Recognising a Mixed Polar and Hydrophobic Surface with an Antibody Fv

A surface that interleaves hydrophobic side chains, charges and exposed backbone poses a double problem: a binder must cover the nonpolar groups while finding partners for the polar groups it takes out of water. The site considered here, a patch of helices and loops on a bacterial polymerase beta nucleotidyltransferase domain-containing protein, is of this kind. All structures and binding effects described are computed predictions, not experimental observations.

Target sequence: MKYGLKDKYLKEIIKVLNGYKEIDEAVLFGSRALGNYKNTSDIDIALKGKSVTNFLTASLKSKIEDESIIPYFFDFIAYDKLNHRDLMEHIDKYGIRIYKRDDN

Starting Fv: VH: QVQLVQSGAEVKKPGASVKVSCKASGYTFTDYYMHWVRQAPGQGLEWMGYIDPEEGETSYHQNFKDRVTMTRDTSISTAYMELSRLRSDDTAVYYCARQLGPDTRVFFLAIWGQGTTVTVSS VL: DIVMSQSPSSLSASVGDRVTITCKSSQSLYLKYVKVNLLAWYQQKPGKSPKLLIYWASNLESGVPDRFSGSGSGTDFTLTISSLQPEDFATYYCQQSYNGATFGQGTKLEIK

Structure prediction before any mutation:
Amino acid sequence: MKYGLKDKYLKEIIKVLNGYKEIDEAVLFGSRALGNYKNTSDIDIALKGKSVTNFLTASLKSKIEDESIIPYFFDFIAYDKLNHRDLMEHIDKYGIRIYKRDDN
Amino acid sequence: QVQLVQSGAEVKKPGASVKVSCKASGYTFTDYYMHWVRQAPGQGLEWMGYIDPEEGETSYHQNFKDRVTMTRDTSISTAYMELSRLRSDDTAVYYCARQLGPDTRVFFLAIWGQGTTVTVSS
Amino acid sequence: DIVMSQSPSSLSASVGDRVTITCKSSQSLYLKYVKVNLLAWYQQKPGKSPKLLIYWASNLESGVPDRFSGSGSGTDFTLTISSLQPEDFATYYCQQSYNGATFGQGTKLEIK
């Protein structure tokens, strides 16, 4: 169990993310990345990729919350579209990369 | 139960090197950064740096970066700290410490080894 | 480096006393996005390893008695022991985690 998440949920998250070719990397941030999360805390994930749009993040949220066994709410953001300085600094310094697309 | 067990006391001459081991048990060794902290006699705590045991990546405090090497052996869940070109003012108790949360860059040190006394005398 | 200054350097007190130890950092330890302070407190008894007492400035570590509390934000932080017990005579350290890890010089708490 990492970040307050069972290993099977982390594996399922990664499996879902890998189905989107637009996503180069996924970075966990917020309370779960810092370690000050609560049992009910959302799963905050920044998606890196030049083709990642705010529409994609909304679509991904719907897919994972509606179609997976994961009993948490997600907050997905498009990192390359951010202009929120404090949030970008938080992600850059304290974010934990949980996924990177393999070049095969 | 989570436990860090360190190697025994060492006596060294100035100019020598020392390598302290820290064996972890009761948790997944590669999930948590391992930190090293020293304490000279009668003095406070001095953070030396950390190692990410999964990747082997290190970050050293400026005061030690030219003399310290931190390594690990994941097959035996053991971290190592080597300090070279020892001086008399390197006499201290050296601790390994595991941080509170996995993979985080928040360095609250929750689990401590028993300490290893290193004495450097001419 | 972020400099951590504790006050007092030492103090004598009796069992049952309320004790306050302060810690000041040379820069703010506050993370605006997540609204937390990167400050911890440790207790160390002679010949023993340090023990984490408080993290995030005010959160008690598991097994720490509730007579211990932490408060403060930004640059000014306080550790309070509401009713001092015999086992609380020790040296106390604050520690920042905003940039690396830096400890205060310690506050030695002795029996009066």

Numbering is sequential along each chain. Antibody residues are marked VH or VL, and unmarked residues belong to the target. Each step mutates the best design so far, called the reference.

Step 1 combines VH G101I with VL Y33W/V34D. VH G101 has no stable contact, VL Y33 lies against target F29, L87 and H90, and VL V34 touches L34. The variant is predicted to perform better than the starting design and becomes the reference. VH I101 reaches G35, VL W33 covers D86, L87 and H90, and VL D34 hydrogen-bonds to H90 while still touching L34. The salt bridge to K2 passes from VH D31 to VH E54, and VL Y98 bonds to E89. Giving the histidine a polar partner plausibly helps, although no mutation is isolated.

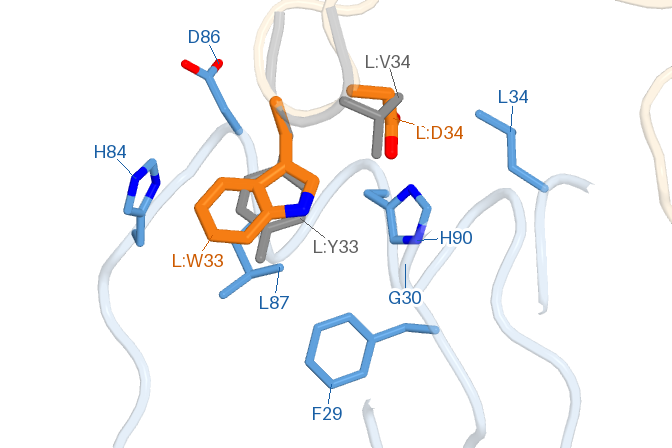
VL Y33W/V34D near target F29, L34, D86, L87 and H90, with old side chains gray, new ones orange and target residues blue. Each close-up shows one of several predicted models, with close polar atoms joined by dashes; some don't hold up in repeat predictions, and the text doesn't count them.

Step 2 introduces VH Q99N/D103N. The glutamine makes no lasting contact, and the aspartate rests on target Y3. In the model, the pair seems favorable to binding, and it is carried forward. VH N103 touches both K2 and Y3, while VH N99 remains unengaged. A neutral amide may be easier to bury here than a carboxylate, but an indirect effect of VH N99 is also possible.

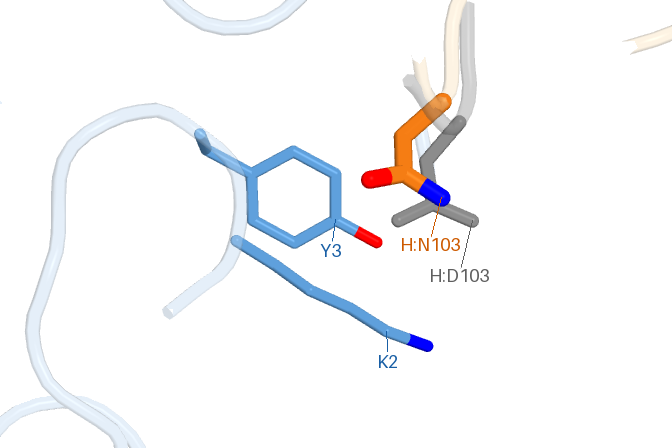
VH D103N beside target K2 and Y3.

Step 3 makes VH E54W/I101L/N103W/V106F. In order, the old residues pair with target K2, touch G35, lie against K2 and Y3, and contact L34 and Y94. Set against the reference, the variant is a far weaker predicted binder and is dropped. It cannot be placed reliably on the target, so crowding by the new aromatic rings is only a conjecture.

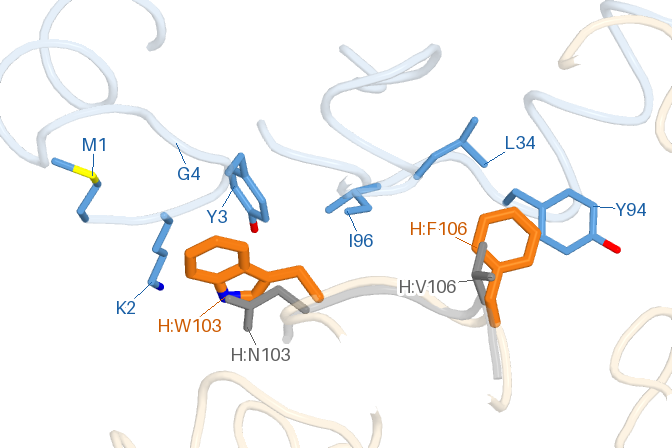
VH N103W/V106F with target K2, Y3, L34, Y94 and I96.

Step 4 joins VH T104E to VL W33I/D34E/L38I. VH T104 bonds to the backbone of target A33 and L34; VL W33 now contacts F29, G30, L87 and H90; VL D34 bonds to H90; and VL L38 touches Y94. The computed outcome is a large loss of engagement, and the reference stands. No trustworthy complex emerges, though glutamate may be too long to preserve either set of hydrogen bonds.

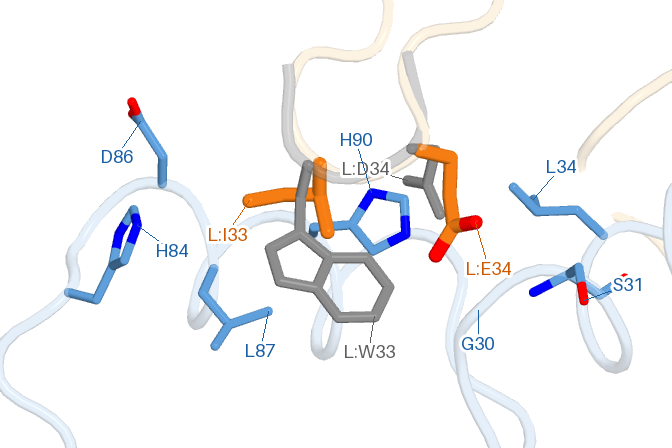
VL W33I/D34E with target G30, L34, L87 and H90.

Step 5 tests VH D52N with VL S97T. The aspartate has no regular partner on the target, and the serine only grazes Y94. The variant is predicted to perform on par with the reference and is not retained. VL T97 gains a backbone hydrogen bond to Y94, apparently with little net benefit.

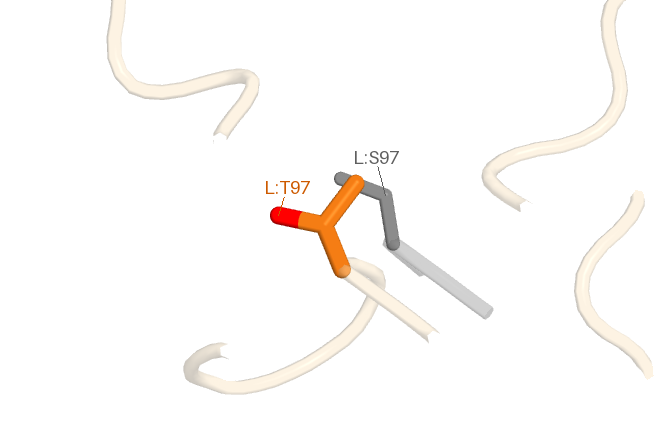
VL S97T, with no target residue near enough to be drawn.

Step 6 combines VH E54D/T104L with VL W33Y/S97W, altering the residues that pair with target K2, bond to the A33 and L34 backbone, cover the patch around L87 and brush Y94. The set appears strongly unfavorable to predicted binding and is discarded. Its binding geometry is uncertain, but leucine lacks the threonine hydroxyl, which suggests one cause.

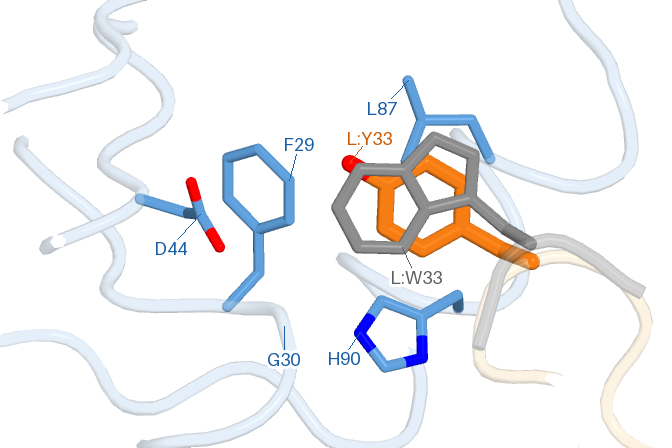
VL W33Y with target F29, G30, L87 and H90.

Step 7 makes VH R105P and the reversions VL W33Y/D34V. The arginine lies on target Y94 and bonds to the backbone of K93 and G95, while both VL residues engage H90 among other neighbors. Compared with the reference, which is kept, this is a much weaker binder in the model. VH P105 retains only Y94, and neither VL replacement reaches H90. The lost hydrogen bonds probably outweigh a new salt bridge between VL K32 and target D86.

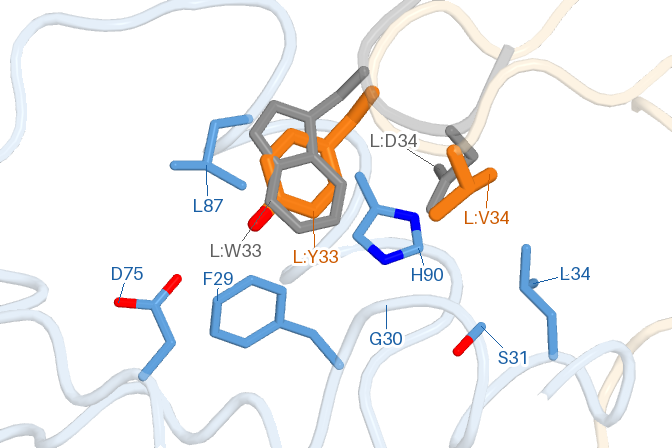
VL W33Y/D34V with target F29, G30, L34, L87 and H90.

Step 8 introduces VL D34T/W56Y. The aspartate contacts target L34 and H90, and the tryptophan rests against L34 and N36. The predicted result is a large loss, leaving the reference unchanged. VL T34 touches G30 and L34 but loses H90, and VL Y56 trades its packing for a bond to the L34 backbone. VH T104 loses its own bond to that residue, and VH E54 and VH N103 release K2. Either mutation could be responsible.

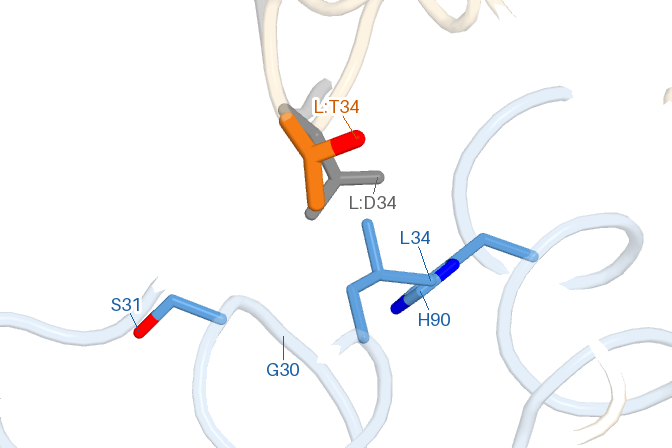
VL D34T with target G30, S31, L34 and H90.

Step 9 joins VH D52N/F107H/A110G to VL N99D, all at positions without persistent target contact. The variant is expected to perform better than the reference and replaces it. The new residues also lack steady contacts, and VH R105 loses its bond to K93, so the contacts do not explain the gain. A change in loop conformation is one possibility.

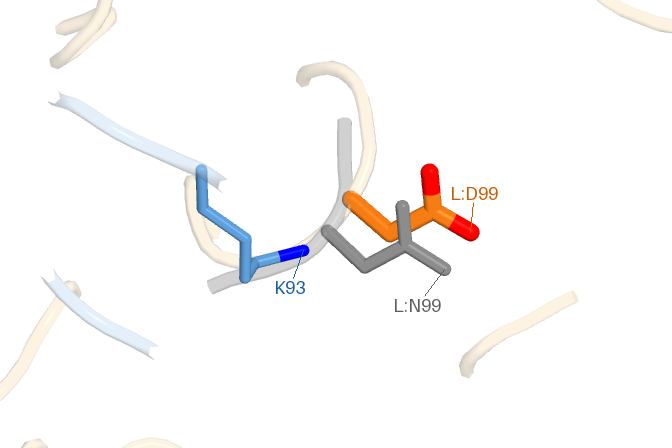
VL N99D near target K93.

Step 10 combines VH E54A with VL L31M/W56K. The glutamate pairs with target K2, the leucine touches Y94, and the tryptophan covers L34 and N36. These mutations seem highly unfavorable to modelled binding and are set aside. VL M31 adds contact with H90, but VH A54 and VL K56 disengage, and VH T104 again loses its bond to L34. The indole may help seat this part of the interface.

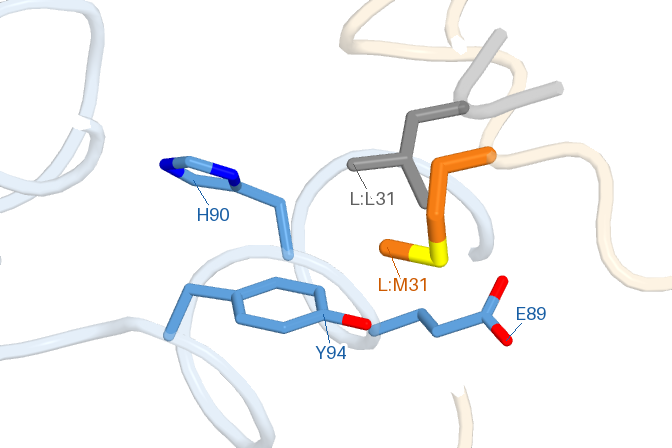
VL L31M with target E89, H90 and Y94.

Step 11 makes VH E54D/T104E/R105L and VL Y98F. The VH residues hold target K2 and the backbone of A33, L34 and G95. VL Y98 bonds to E89, leans on K93 and forms backbone hydrogen bonds with K93 and Y94. The variant is computed to bind far more weakly than the reference and is rejected. No dependable arrangement is found, though replacing so many hydrogen-bonding groups together is plausibly costly.

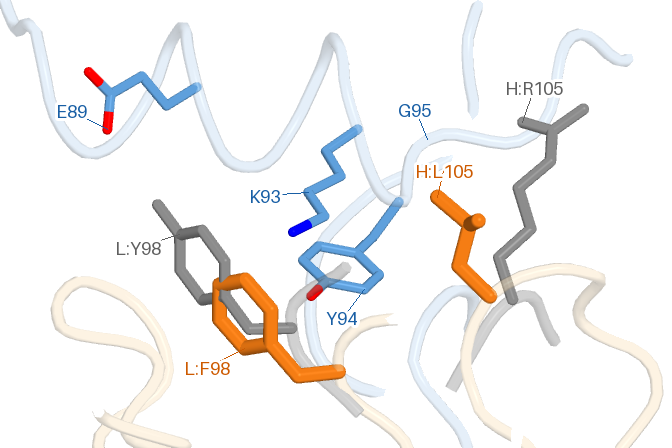
VL Y98F and VH R105L with target E89, K93, Y94 and G95.

Step 12 pairs VH N103E with VL K32Y/W33Y/Y98F. The asparagine touches target K2 and Y3, the lysine D86, the tryptophan now D86 and L87, and the tyrosine E89, K93 and Y94. Predicted engagement falls steeply, and the reference stays. VH E103 keeps its neighbors, and VL Y33 touches F29 and L87 and bonds to D75. However, VL Y32 loses D86, and VL F98 retains only the backbone bonds. Removing a positive charge beside the acidic D86 may contribute.

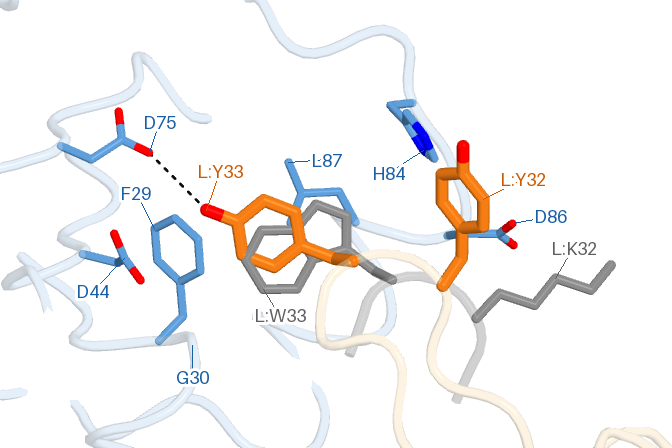
VL K32Y/W33Y with target F29, D75, D86 and L87.

Step 13 combines VH N103F with VL W33Y/S97V/Y98Q. The old residues respectively meet target K2 and Y3, cover D86 and L87, graze Y94, and engage E89, K93 and Y94. The variant is predicted to perform about as well as the reference, which is retained. VH F103 keeps K2 and Y3, VL Y33 covers F29, G30 and L87, and VL Q98 preserves the backbone bonds. The bond to E89 and the salt bridge to K2 disappear, suggesting that they are dispensable or offset, perhaps by new packing of VH T104 against L34.

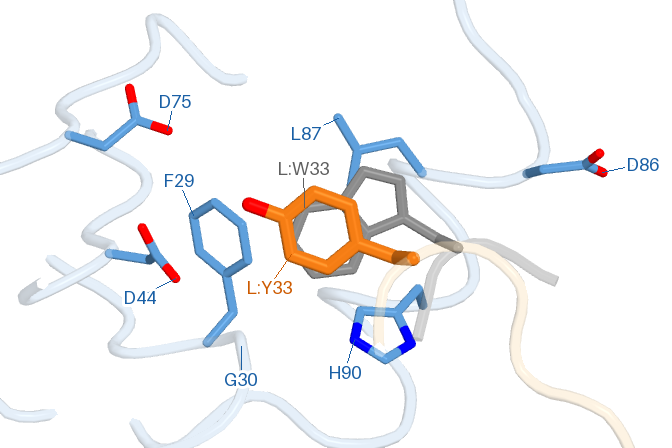
VL W33Y with target F29, G30, D86, L87 and H90.

Step 14 tests VH N103Q, at the contact with target K2 and Y3, together with VL W56Y, at the contact with L34 and N36. The pair appears very unfavorable to computed binding and is not adopted. VH Q103 keeps both partners. VL Y56 touches N36 and bonds to the L34 backbone, while VH T104 loses its bond there and VL Y98 no longer leans on K93. The recurring pattern points toward the tryptophan substitution without proving its role.

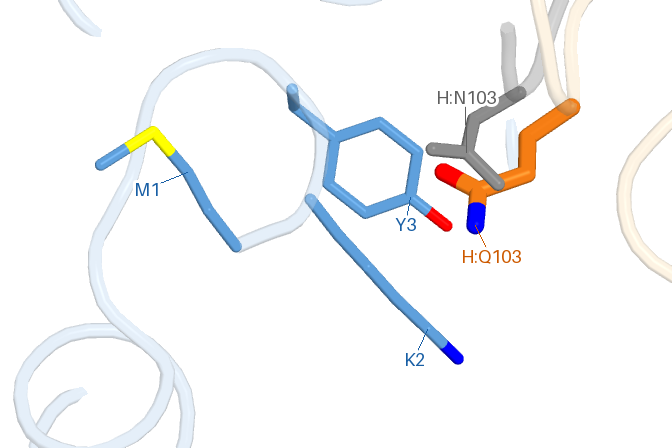
VH N103Q with target M1, K2 and Y3.

Step 15 joins VH I101W to VL W33Y/D34V/Y98E. The isoleucine touches target G35, the tryptophan covers D86 and L87, and the aspartate and tyrosine bond to H90 and E89, respectively. Set against the reference, the variant is a far weaker predicted binder and is dropped. VH W101 keeps G35, VL Y33 adds F29 and H90, and VL E98 forms a salt bridge with K93. The hydrogen bonds to H90, E89 and Y94 vanish, as does the contact of VH N103 with K2. Since step 13 tolerates losing the E89 bond, the H90 bond is a likelier contributor.

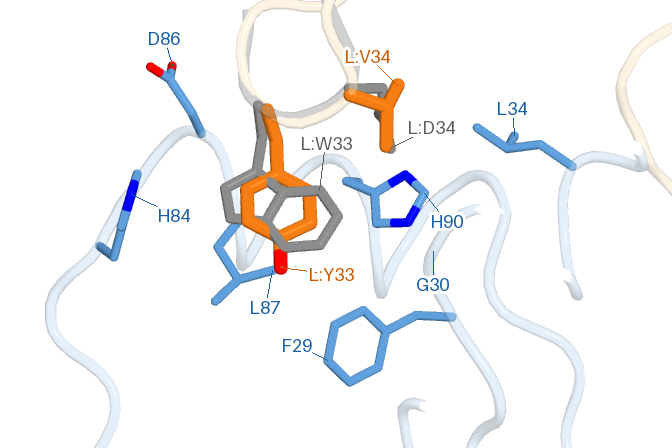
VL W33Y/D34V with target F29, L34, D86, L87 and H90.

The best design is that of step 9, which is predicted to bind far better than the starting Fv. It carries VH D52N/Q99N/G101I/D103N/F107H/A110G and VL Y33W/V34D/N99D.

Final Fv: VH: QVQLVQSGAEVKKPGASVKVSCKASGYTFTDYYMHWVRQAPGQGLEWMGYINPEEGETSYHQNFKDRVTMTRDTSISTAYMELSRLRSDDTAVYYCARNLIPNTRVHFLGIWGQGTTVTVSS VL: DIVMSQSPSSLSASVGDRVTITCKSSQSLYLKWDKVNLLAWYQQKPGKSPKLLIYWASNLESGVPDRFSGSGSGTDFTLTISSLQPEDFATYYCQQSYDGATFGQGTKLEIK

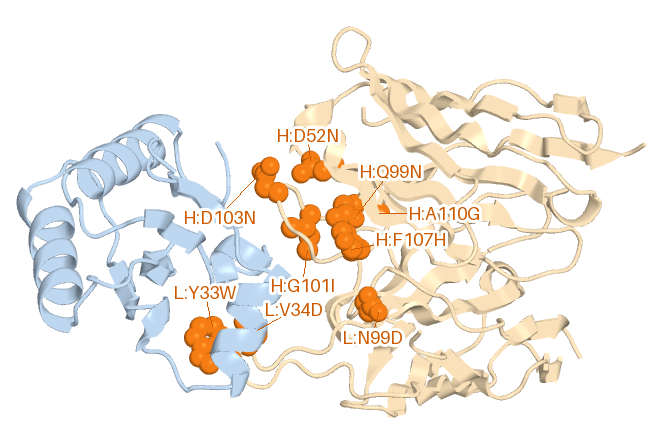
The final complex, with the target pale blue, the binder pale orange and side chains that differ from the start as orange spheres.

The predictions favor a binder that packs around target L34 and Y94 while satisfying nearby polar groups, although no mutation is tested alone. They favor aspartate at VL 34 to bond with H90, tryptophan at VL 56 to cover L34 and N36, and threonine at VH 104 to meet the A33 and L34 backbone. Aliphatic side chains at VH 106, VL 31 and VL 38 surround Y94, supported by VH I101 at G35, VH R105 at G95 and VL K32 at D86. There appears to be more freedom at VL 33, which can accommodate tryptophan or tyrosine, at VH 103, where neutral asparagine or phenylalanine can serve, and at VL 98, where tyrosine or glutamine preserves the backbone bonds. The changes most clearly to avoid are replacements of VL D34, VL W56 or VH T104, since every variant containing one, even a conservative one, is predicted to bind far worse.